Nanobody variants against an archaeal ribosomal protein L22

The most distinctive residue at this site is an isoleucine in a loop, a greasy side chain on a surface otherwise crowded with lysines. It belongs to 60S ribosomal protein L22 from Candidatus Bathyarchaeota, a component of the large ribosomal subunit. The structures and binding labels on this page are all computed: each label comes from scoring the interface in a predicted structure, and nothing was measured.

Target sequence: MEITVDASELKDEGKEVIQGLADFMKEKTRAEVTNESNKVKVKGETITVTKKYLRVLVKKYLHKAELKEYYRVISGDEDTLKIKERKIEED

Starting nanobody sequence: QVQLVESGGGLVQAGGSLRLSCAASGRTSDLLAMGWFRQAPGKEREFVAAINWREGITYYADSVKGRFTISRDNAKNTVYLQMNSLKPEDTAVYYCAAFIVYDDPYDDDLLKTYWGQGTQVTVSS

Predicted starting complex, target first:
């Protein structure tokens, strides 16, 4: 099983932020994790490599990185999660 | 938080079959997976089988592949282990496990495991 977290919209936060996400996901899943072209790929034959768990991990990382106010996690194509910038709303 | 009730263990002749059941109750809305582990006397608890709750993807230890089948009934929050072609080496206490995801901003322990009390399976030669 391989699930991709598309972190392309985090690129302006810096390479260290995306690598930090990859490191956090490797620690928590104990799976194979790679980071290429701002896509964090998590691969393993285990219950931790699931969209439900990975979504919670990405949300936790955004909170720890103080980015939760600016980004959210959505479901992408099959086996993909996307980190999306929140829209600025005018009142 | 989560209670697990196991059933189906017992004594069986080699080559026989048993079916284990484990029902989860309590806070189960965040259930990620359920599975089975076993522990023989003097040995460490070892993985047997697991199933992802939403997707139904199954995982087996090499020692049970082709002989054991894990399945689930999401409506009853129940997992089953069909054990066929049983061998004396399968003799152990079998423990049900439930894996629950917690989304808590103040707790880094996001995946918690709950255990049943265990059910004895004895395979005589």
């Amino acid at each position: 099983m391989e699930i991709t977290v598309d972190a392309s919209e985090l690129k302006d936060e810096g390479k260290e932020v995306i690598q930090g996400l990859a490191d956090f996901m490797k620690e928590k899943t104990r799976a194979e994790v790679t980071n290429e072209s701002n896509k964090v790929k998590v691969k393993g034959e285990t219950i931790t490599v699931t969209k439900k768990y990975l979504r919670v991990l990405v949300k936790k990382y955004l909170h720890k990185a103080e980015l939760k106010e600016y980004y959210r996690v959505i479901s992408g194509d099959e086996d993909t999660l996307k980190i999306k910038e929140r829209k600025i709303e005018e009142d | 938080q989560v209670q697990l009730v196991e059933s189906g263990g017992g004594l069986v002749q080699a080559g026989g079959s048993l079916r284990l059941s484990c029902a989860a109750s309590g806070r189960t809305s965040d259930l990620l997976a359920m599975g089975w582990f076993r522990q023989a006397p003097g040995k460490e608890r070892e993985f047997v089988a697991a199933i992802n709750w939403r997707e139904g993807i199954t995982y087996y230890a090499d020692s049970v592949k082709g002989r054991f089948t894990i399945s689930r009934d999401n409506a009853k929050n129940t997992v089953y282990l069909q054990m066929n072609s049983l061998k004396p080496e399968d003799t152990a206490v079998y423990y049900c496990a439930a894996f629950i995801v917690y989304d808590d901003p103040y707790d880094d322990d996001l995946l918690k495991t709950y255990w049943g009390q265990g059910t004895q399976v004895t395979v005589s030669s």

The isoleucine is Ile47. Beside its loop runs a helical face carrying Lys52, Tyr53, Val56, Lys59 and Lys60. In the starting nanobody, Ala33, Tyr59 and Phe99 packed on Ile47, Leu110 and Leu111 covered the helical face, and Asp103 and Asp108 paired with lysines. Numbering runs sequentially along each chain. Every variant was built on the reference, the best design so far, and replaced it only if predicted to bind better.

The complex between the target and the L32Y, L110V variant was predicted to bind far less tightly than the reference, which was kept. Leu32, in CDR1, had packed on target Lys52 and Tyr53, while Leu110, in CDR3, had covered Val56, Leu57 and Lys60. The variant's interface could not be placed reliably, so its new contacts are unknown. Tyrosine is bulkier than leucine and valine is smaller, so either change may have upset the fit; the pair cannot be separated.

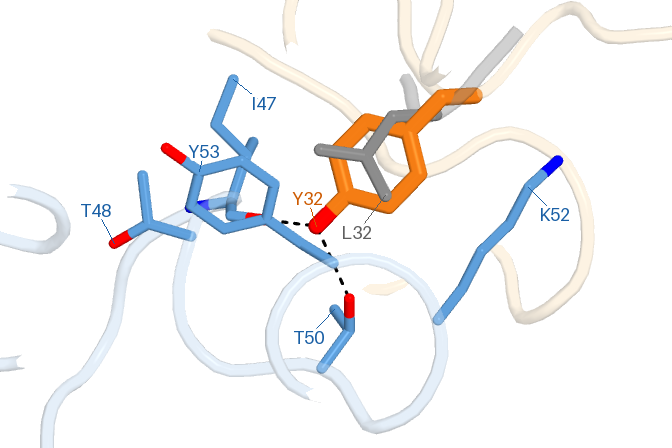
Close-up of L32Y, with the old side chain in gray, the new one in orange and target residues Ile47, Thr48, Thr50, Lys52 and Tyr53 in blue. In every panel, a dashed line is a polar contact in that particular model; a bond that most other predictions lack is treated as absent in the text.

There was reason to expect, from the prediction, that the substitution F99W made binding to the target stronger, and Trp99 was carried forward. Residue 99 sits in CDR3, and both the old phenylalanine and the new tryptophan packed on target Ile47. The list of contacts therefore did not change. A likely reason for the gain is that tryptophan offers a larger aromatic surface to the same greasy partner.

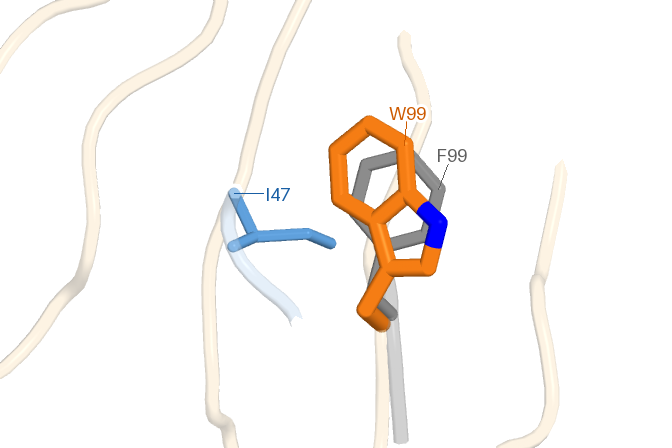
Close-up of F99W, with target residue Ile47.

The next variant changed L32K and D108W together, and its predicted verdict was strongly destabilizing for binding; the reference stayed in place. Leu32 had been packing on target Ile47, Lys52 and Tyr53, and Asp108, in CDR3, had formed a salt bridge with Lys60. No trustworthy arrangement emerged for the variant. The changes placed a positive charge near Lys52 and removed a negative one near Lys60, both plausibly unfavorable on so basic a surface, though their shares are unknown.

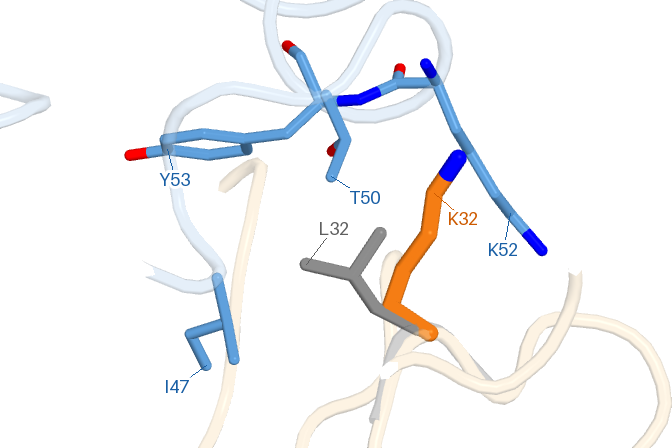
Close-up of L32K laid onto the earlier design's pose, with target residues Ile47, Thr50, Lys52 and Tyr53.

The complex between the target and the Y59L variant was predicted to bind less tightly than the reference, so Tyr59 was retained. This CDR2 tyrosine had packed on target Glu45, Thr46 and Ile47. Leucine still reached Glu45 and Thr46 but lost Ile47. The smaller, non-aromatic side chain probably covered less of the loop.

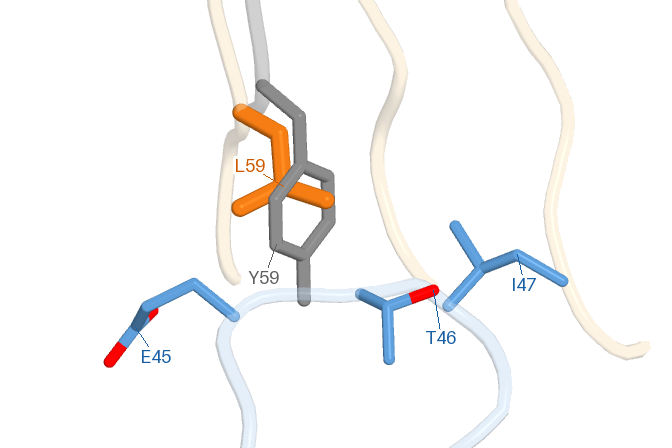
Close-up of Y59L, with target residues Glu45, Thr46 and Ile47.

There was reason to expect that D103E would make binding neither stronger nor weaker, since the prediction came out about level; the reference was unchanged. Asp103, in CDR3, had packed on target Val56 and formed a salt bridge with Lys59. Glutamate did both as well. The two side chains carry the same charge and differ only modestly in length, which fits the near-identical result.

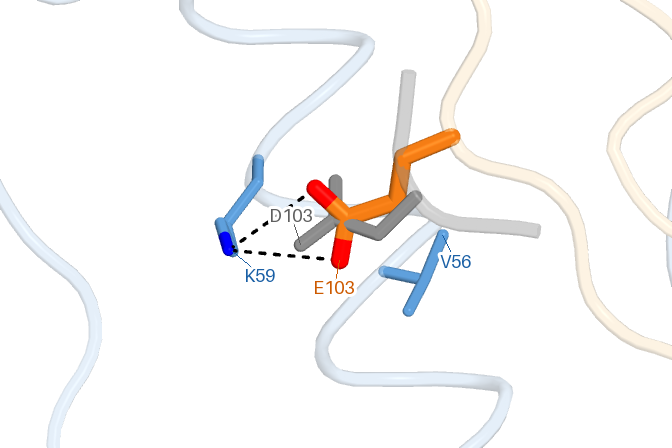
Close-up of D103E, with target residues Val56 and Lys59.

Another double variant combined L32R with Y102F, and the predicted verdict was strongly destabilizing for binding; neither substitution was kept. Leu32 still packed on target Ile47, Lys52 and Tyr53 in the reference, whereas Tyr102, in CDR3, made only marginal contact with Val56. The variant's contacts could not be read with any confidence. Arginine's positive charge near Lys52 is the more obvious suspect, but Y102F was not tested separately.

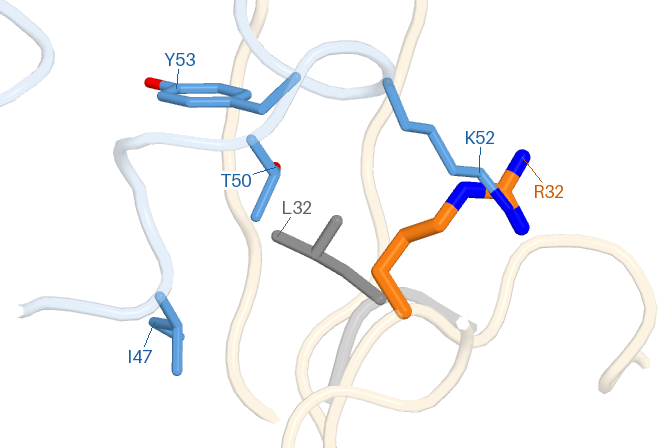
Close-up of L32R laid onto the earlier design's pose, with target residues Ile47, Thr50, Lys52 and Tyr53.

The complex between the target and the N52L, I57T variant was predicted to bind more tightly than the reference, and both CDR2 substitutions were carried forward. Asn52 had only grazed target Thr50; Leu52 packed on both Ile47 and Thr50. Residue 57 had no steady target contact before or after. Leu32 lost its packing on Tyr53. A greasy side chain meeting Ile47 is a plausible source of the gain, although the pair was never split.

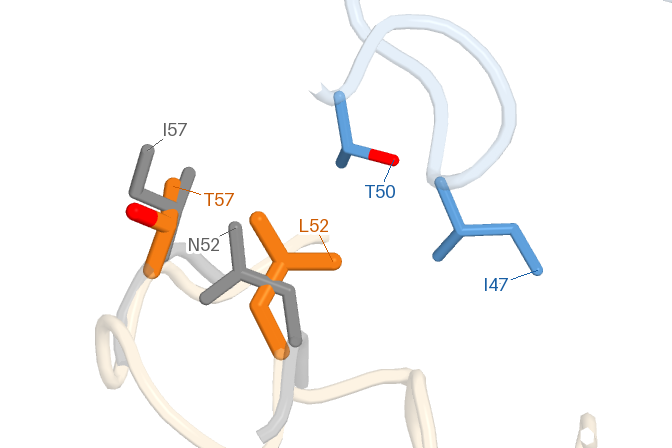
Close-up of N52L and I57T, with target residues Ile47 and Thr50.

There was reason to expect that D107F would leave binding neither stronger nor weaker, as the two designs were predicted to be about equal; Asp107 remained in the reference. This CDR3 residue had given a backbone hydrogen bond to target Lys60, and phenylalanine preserved it. Nearby, Pro105 gained packing on Lys60 and His63, and Tyr106 on His63. Because the bond comes from the backbone, it could survive a complete change of side chain. The extra packing brought no predicted benefit, which the contacts do not explain.

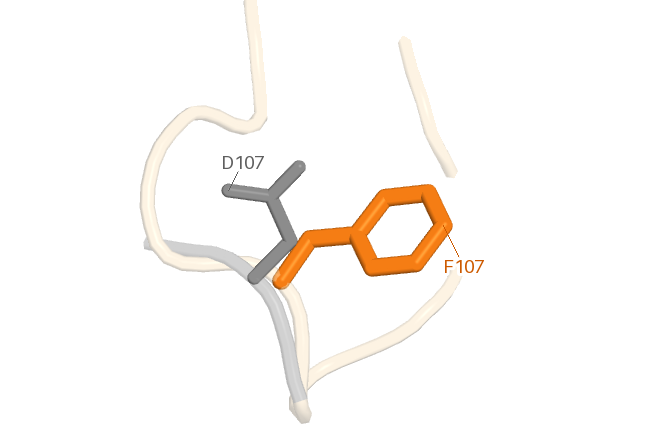
Close-up of D107F, where no target residue is close enough to be drawn.

For W99M with L110I, both in CDR3, the predicted verdict was destabilizing for binding, and the reference stood. Met99 still packed on target Ile47, as Trp99 had. Position 110 exchanged its contact with Lys60 for one with Tyr53 while keeping Val56 and Leu57, and the salt bridge between Asp108 and Lys60 disappeared. Losing the aromatic ring at 99 may have mattered, but the effects of the two changes cannot be told apart.

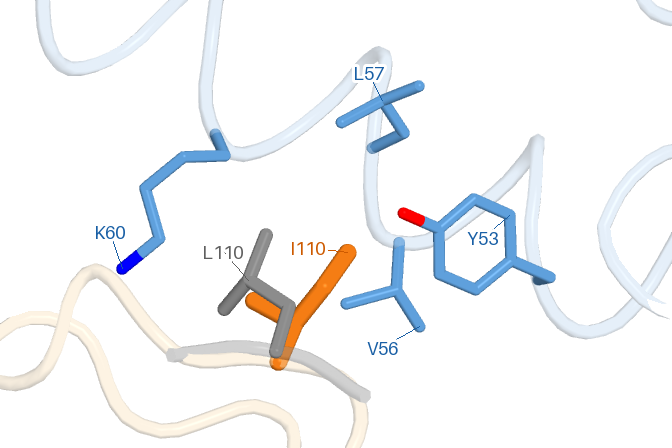
Close-up of L110I, with target residues Tyr53, Val56, Leu57 and Lys60.

The complex between the target and the R54E variant was predicted to bind about as tightly as the reference, so Arg54 stayed. This CDR2 arginine had no steady target contact, while Glu54 formed a salt bridge with target Lys52. At the same time Val101, in CDR3, lost its packing on Lys52 and Tyr53. The new charge pairing may simply have been offset by the lost packing.

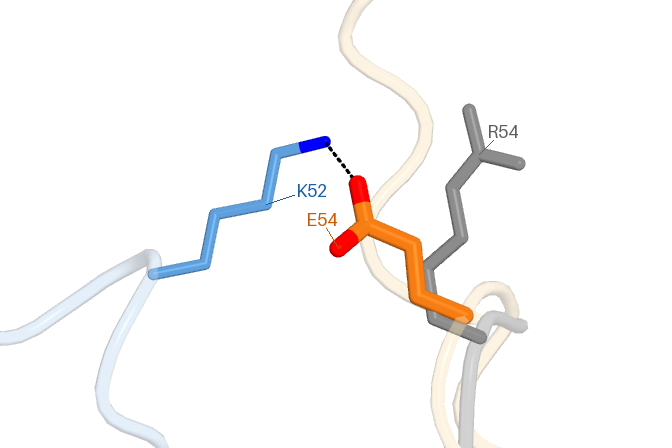
Close-up of R54E, with target residue Lys52.

There was reason to expect that L32N made binding stronger, according to the prediction, and Asn32 joined the reference. Leu32 had packed on target Ile47, Thr50 and Lys52. Asn32 instead hydrogen-bonded through its side chain to the backbone of Ile47 and to Thr50, and also packed on Thr50. Glu55 gained contact with Thr50 and Pro105 with His63, while Tyr59 lost Ile47 and Leu110 lost Leu57. A small, polar, uncharged side chain seems to suit the polar groups here.

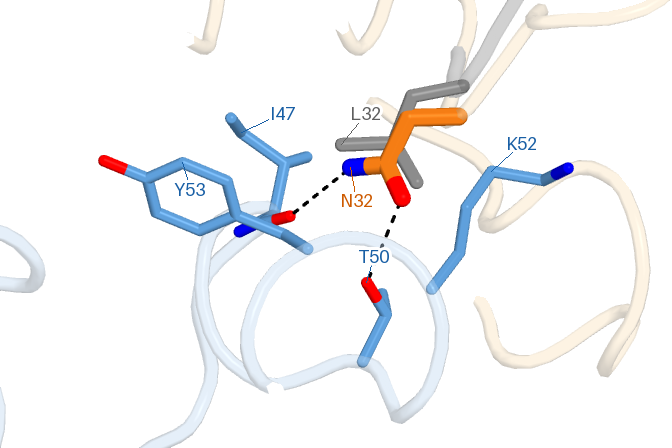
Close-up of L32N, with target residues Ile47, Thr50, Lys52 and Tyr53.

The variant Y59G, L111S received a predicted verdict of strongly destabilizing for binding, and the reference was kept. Tyr59 had packed on target Glu45 and Thr46, and Leu111, in CDR3, on Tyr53. The prediction did not settle on a dependable interface. Both substitutions stripped away side-chain bulk, and the second also put a polar group where a greasy one had been, so a loss of packing is the likely theme, with no way to apportion it.

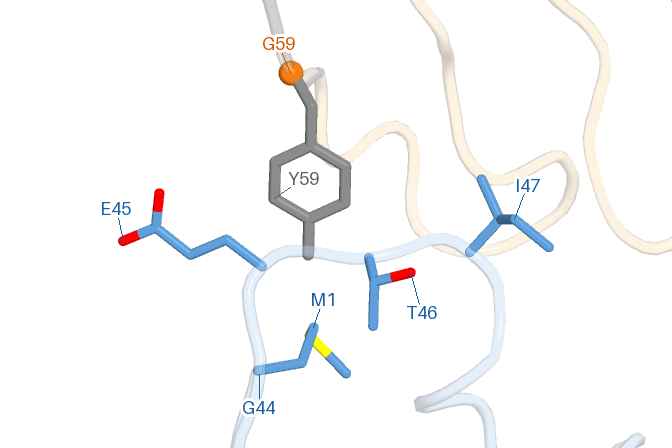
Close-up of Y59G laid onto the earlier design's pose, with target residues Met1, Gly44, Glu45, Thr46 and Ile47.

The complex between the target and the L52Y, P105V variant was predicted to bind far less tightly than the reference, and neither change was adopted. Leu52 had packed on target Met1, Ile47 and Thr50. Tyr52 touched more of the loop, adding Thr46 and Val49 and side-chain hydrogen bonds to the backbones of both. Val105 kept the backbone bond to Lys60 and the His63 contact. However, Glu55 lost Thr50 and Tyr59 lost Thr46. The bulky tyrosine may have displaced these neighbors, though P105V clouds the reading.

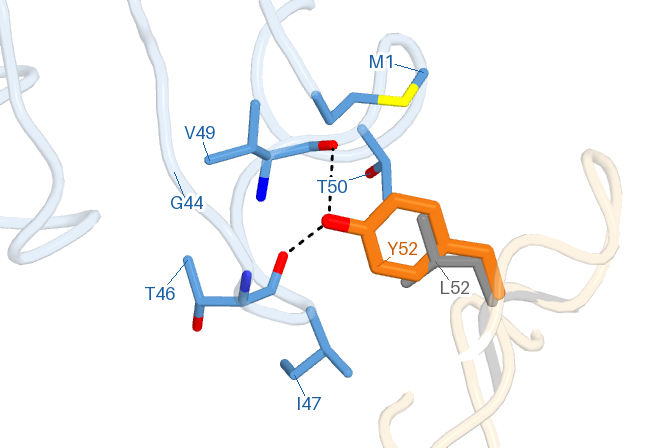
Close-up of L52Y, with target residues Met1, Gly44, Thr46, Ile47, Val49 and Thr50.

There was reason to expect that V101D made binding much weaker, on the strength of the prediction, and Val101 was retained. This CDR3 valine had packed on target Lys52, Tyr53 and Val56. With aspartate, the interface could no longer be modelled reliably. A charged side chain probably paid a price for facing Tyr53 and Val56, even with Lys52 close by.

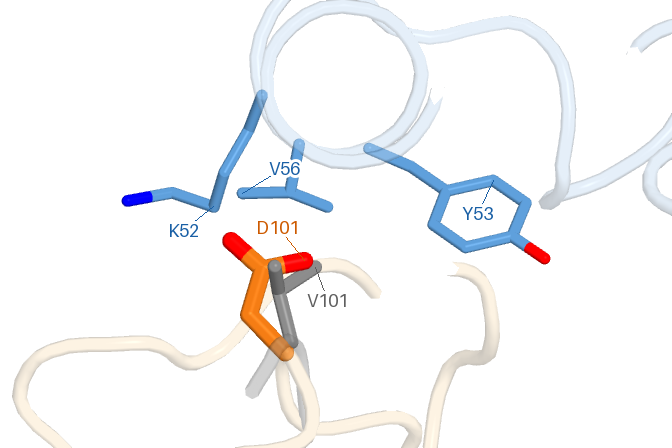
Close-up of V101D laid onto the earlier design's pose, with target residues Lys52, Tyr53 and Val56.

For D103S, the predicted verdict was neutral for binding, and the reference kept Asp103. The aspartate had packed on target Val56 and paired with Lys59; serine lost the salt bridge and made only slight contact with Val56. That the prediction hardly moved suggests this charge pair contributed little to it.

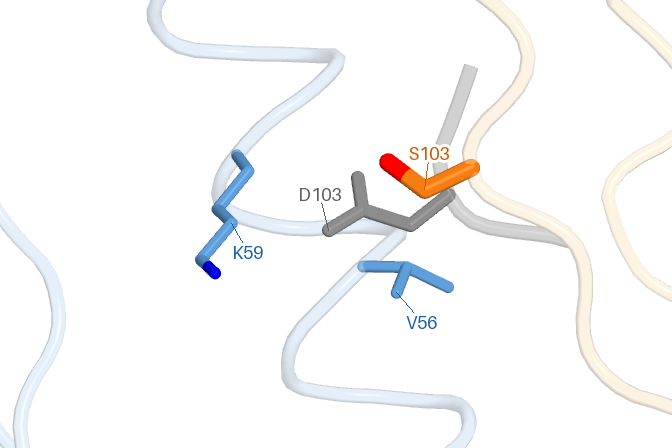
Close-up of D103S, with target residues Val56 and Lys59.

The complex between the target and the L52F variant was predicted to bind far less tightly than the reference, so Leu52 remained. Phe52 kept target Ile47 and Thr50 and gained Thr46, but lost Met1. Glu55 again lost its contact with Thr50, and Tyr59 its contact with Thr46. The ring is greasy like leucine, so its larger size and different shape are the likelier problem.

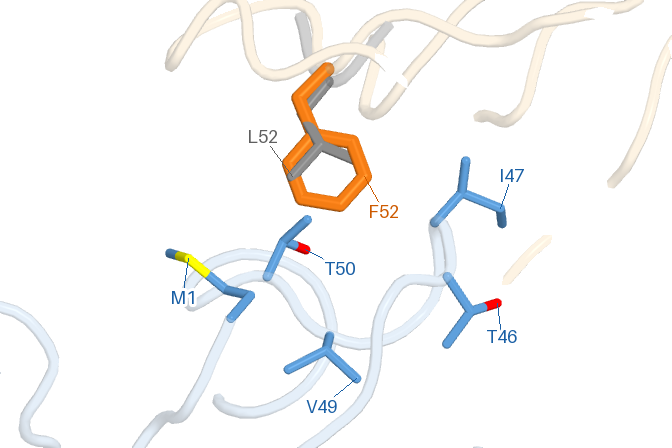
Close-up of L52F, with target residues Met1, Thr46, Ile47, Val49 and Thr50.

There was reason to expect that L31W made binding much weaker, as predicted, and Leu31 was left in place. This CDR1 leucine made only marginal contact with target Lys52, and the tryptophan variant gave no reliable interface to inspect. The contacts do not explain so large a drop; tryptophan's bulk is one possibility.

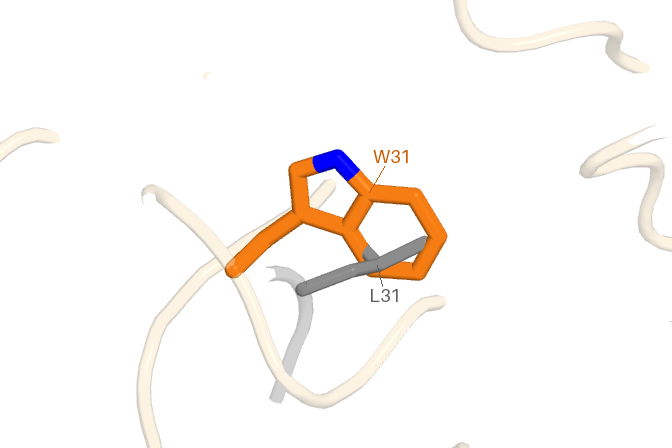
Close-up of L31W laid onto the earlier design's pose, where no target residue is close enough to be drawn.

For N32L with Y106D, the predicted verdict was destabilizing for binding, and the reference was retained. Leu32 packed on target Ile47 and Lys52 but gave up the hydrogen bonds of Asn32 to Ile47 and Thr50. Residue 106, in CDR3, grazed Lys60 either way. Tyr59 regained Ile47 and Leu110 regained Leu57, while Glu55, Val101 and Pro105 lost contacts with Thr50, Tyr53 and His63. The lost hydrogen bonds offer a reasonable explanation, but Y106D may have contributed.

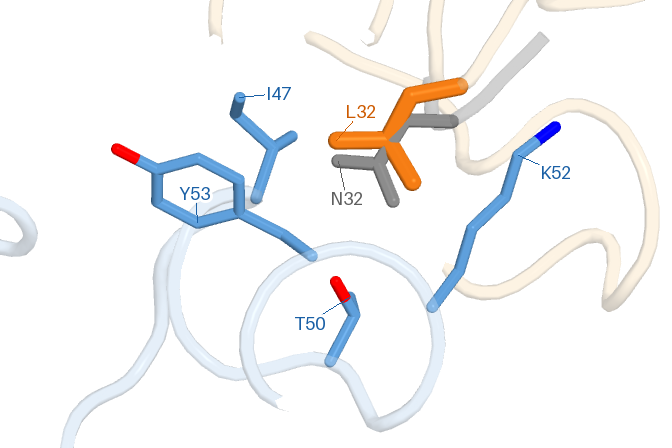
Close-up of N32L, with target residues Ile47, Thr50, Lys52 and Tyr53.

The best design overall carried F99W, N52L, I57T and L32N, and was predicted to bind far more tightly than the starting nanobody.

Best nanobody sequence: QVQLVESGGGLVQAGGSLRLSCAASGRTSDLNAMGWFRQAPGKEREFVAAILWREGTTYYADSVKGRFTISRDNAKNTVYLQMNSLKPEDTAVYYCAAWIVYDDPYDDDLLKTYWGQGTQVTVSS

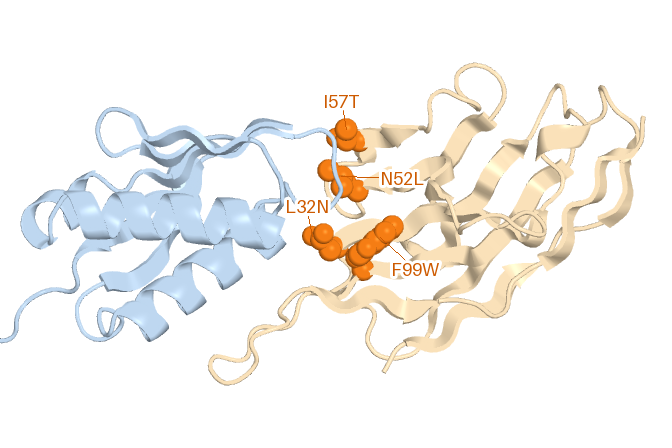
The whole final complex, with the target in pale blue, the binder in pale orange and the side chains that differ from the start as orange spheres.

Taken together, the predictions favor a binder that grips the Ile47 loop closely and lays greasy side chains along the helix. At binder position 99 they favor a large aromatic, tryptophan over phenylalanine; methionine did worse, though alongside L110I. Position 52 favored leucine: phenylalanine alone was much worse, as was tyrosine paired with P105V. Position 32 favored asparagine, which can hydrogen-bond to the loop. Lysine, arginine and tyrosine there all accompanied large losses, but always with a second change. Tyrosine was preferred to leucine at 59.

Against the helix, valine suited position 101 and aspartate did not. Leucines at 110 and 111 look worth keeping, although their replacements were tested only in pairs. Asp108 paired with Lys60, but its replacement was likewise never isolated. Acidic residues are not equally valuable everywhere on this lysine-rich surface: position 103 tolerated glutamate or serine, and a new salt bridge from position 54 brought no predicted gain. Position 107 accepted phenylalanine. The main things to avoid are oversized side chains at 31 and 52, a negative charge at 101 and, more tentatively, a positive charge at 32.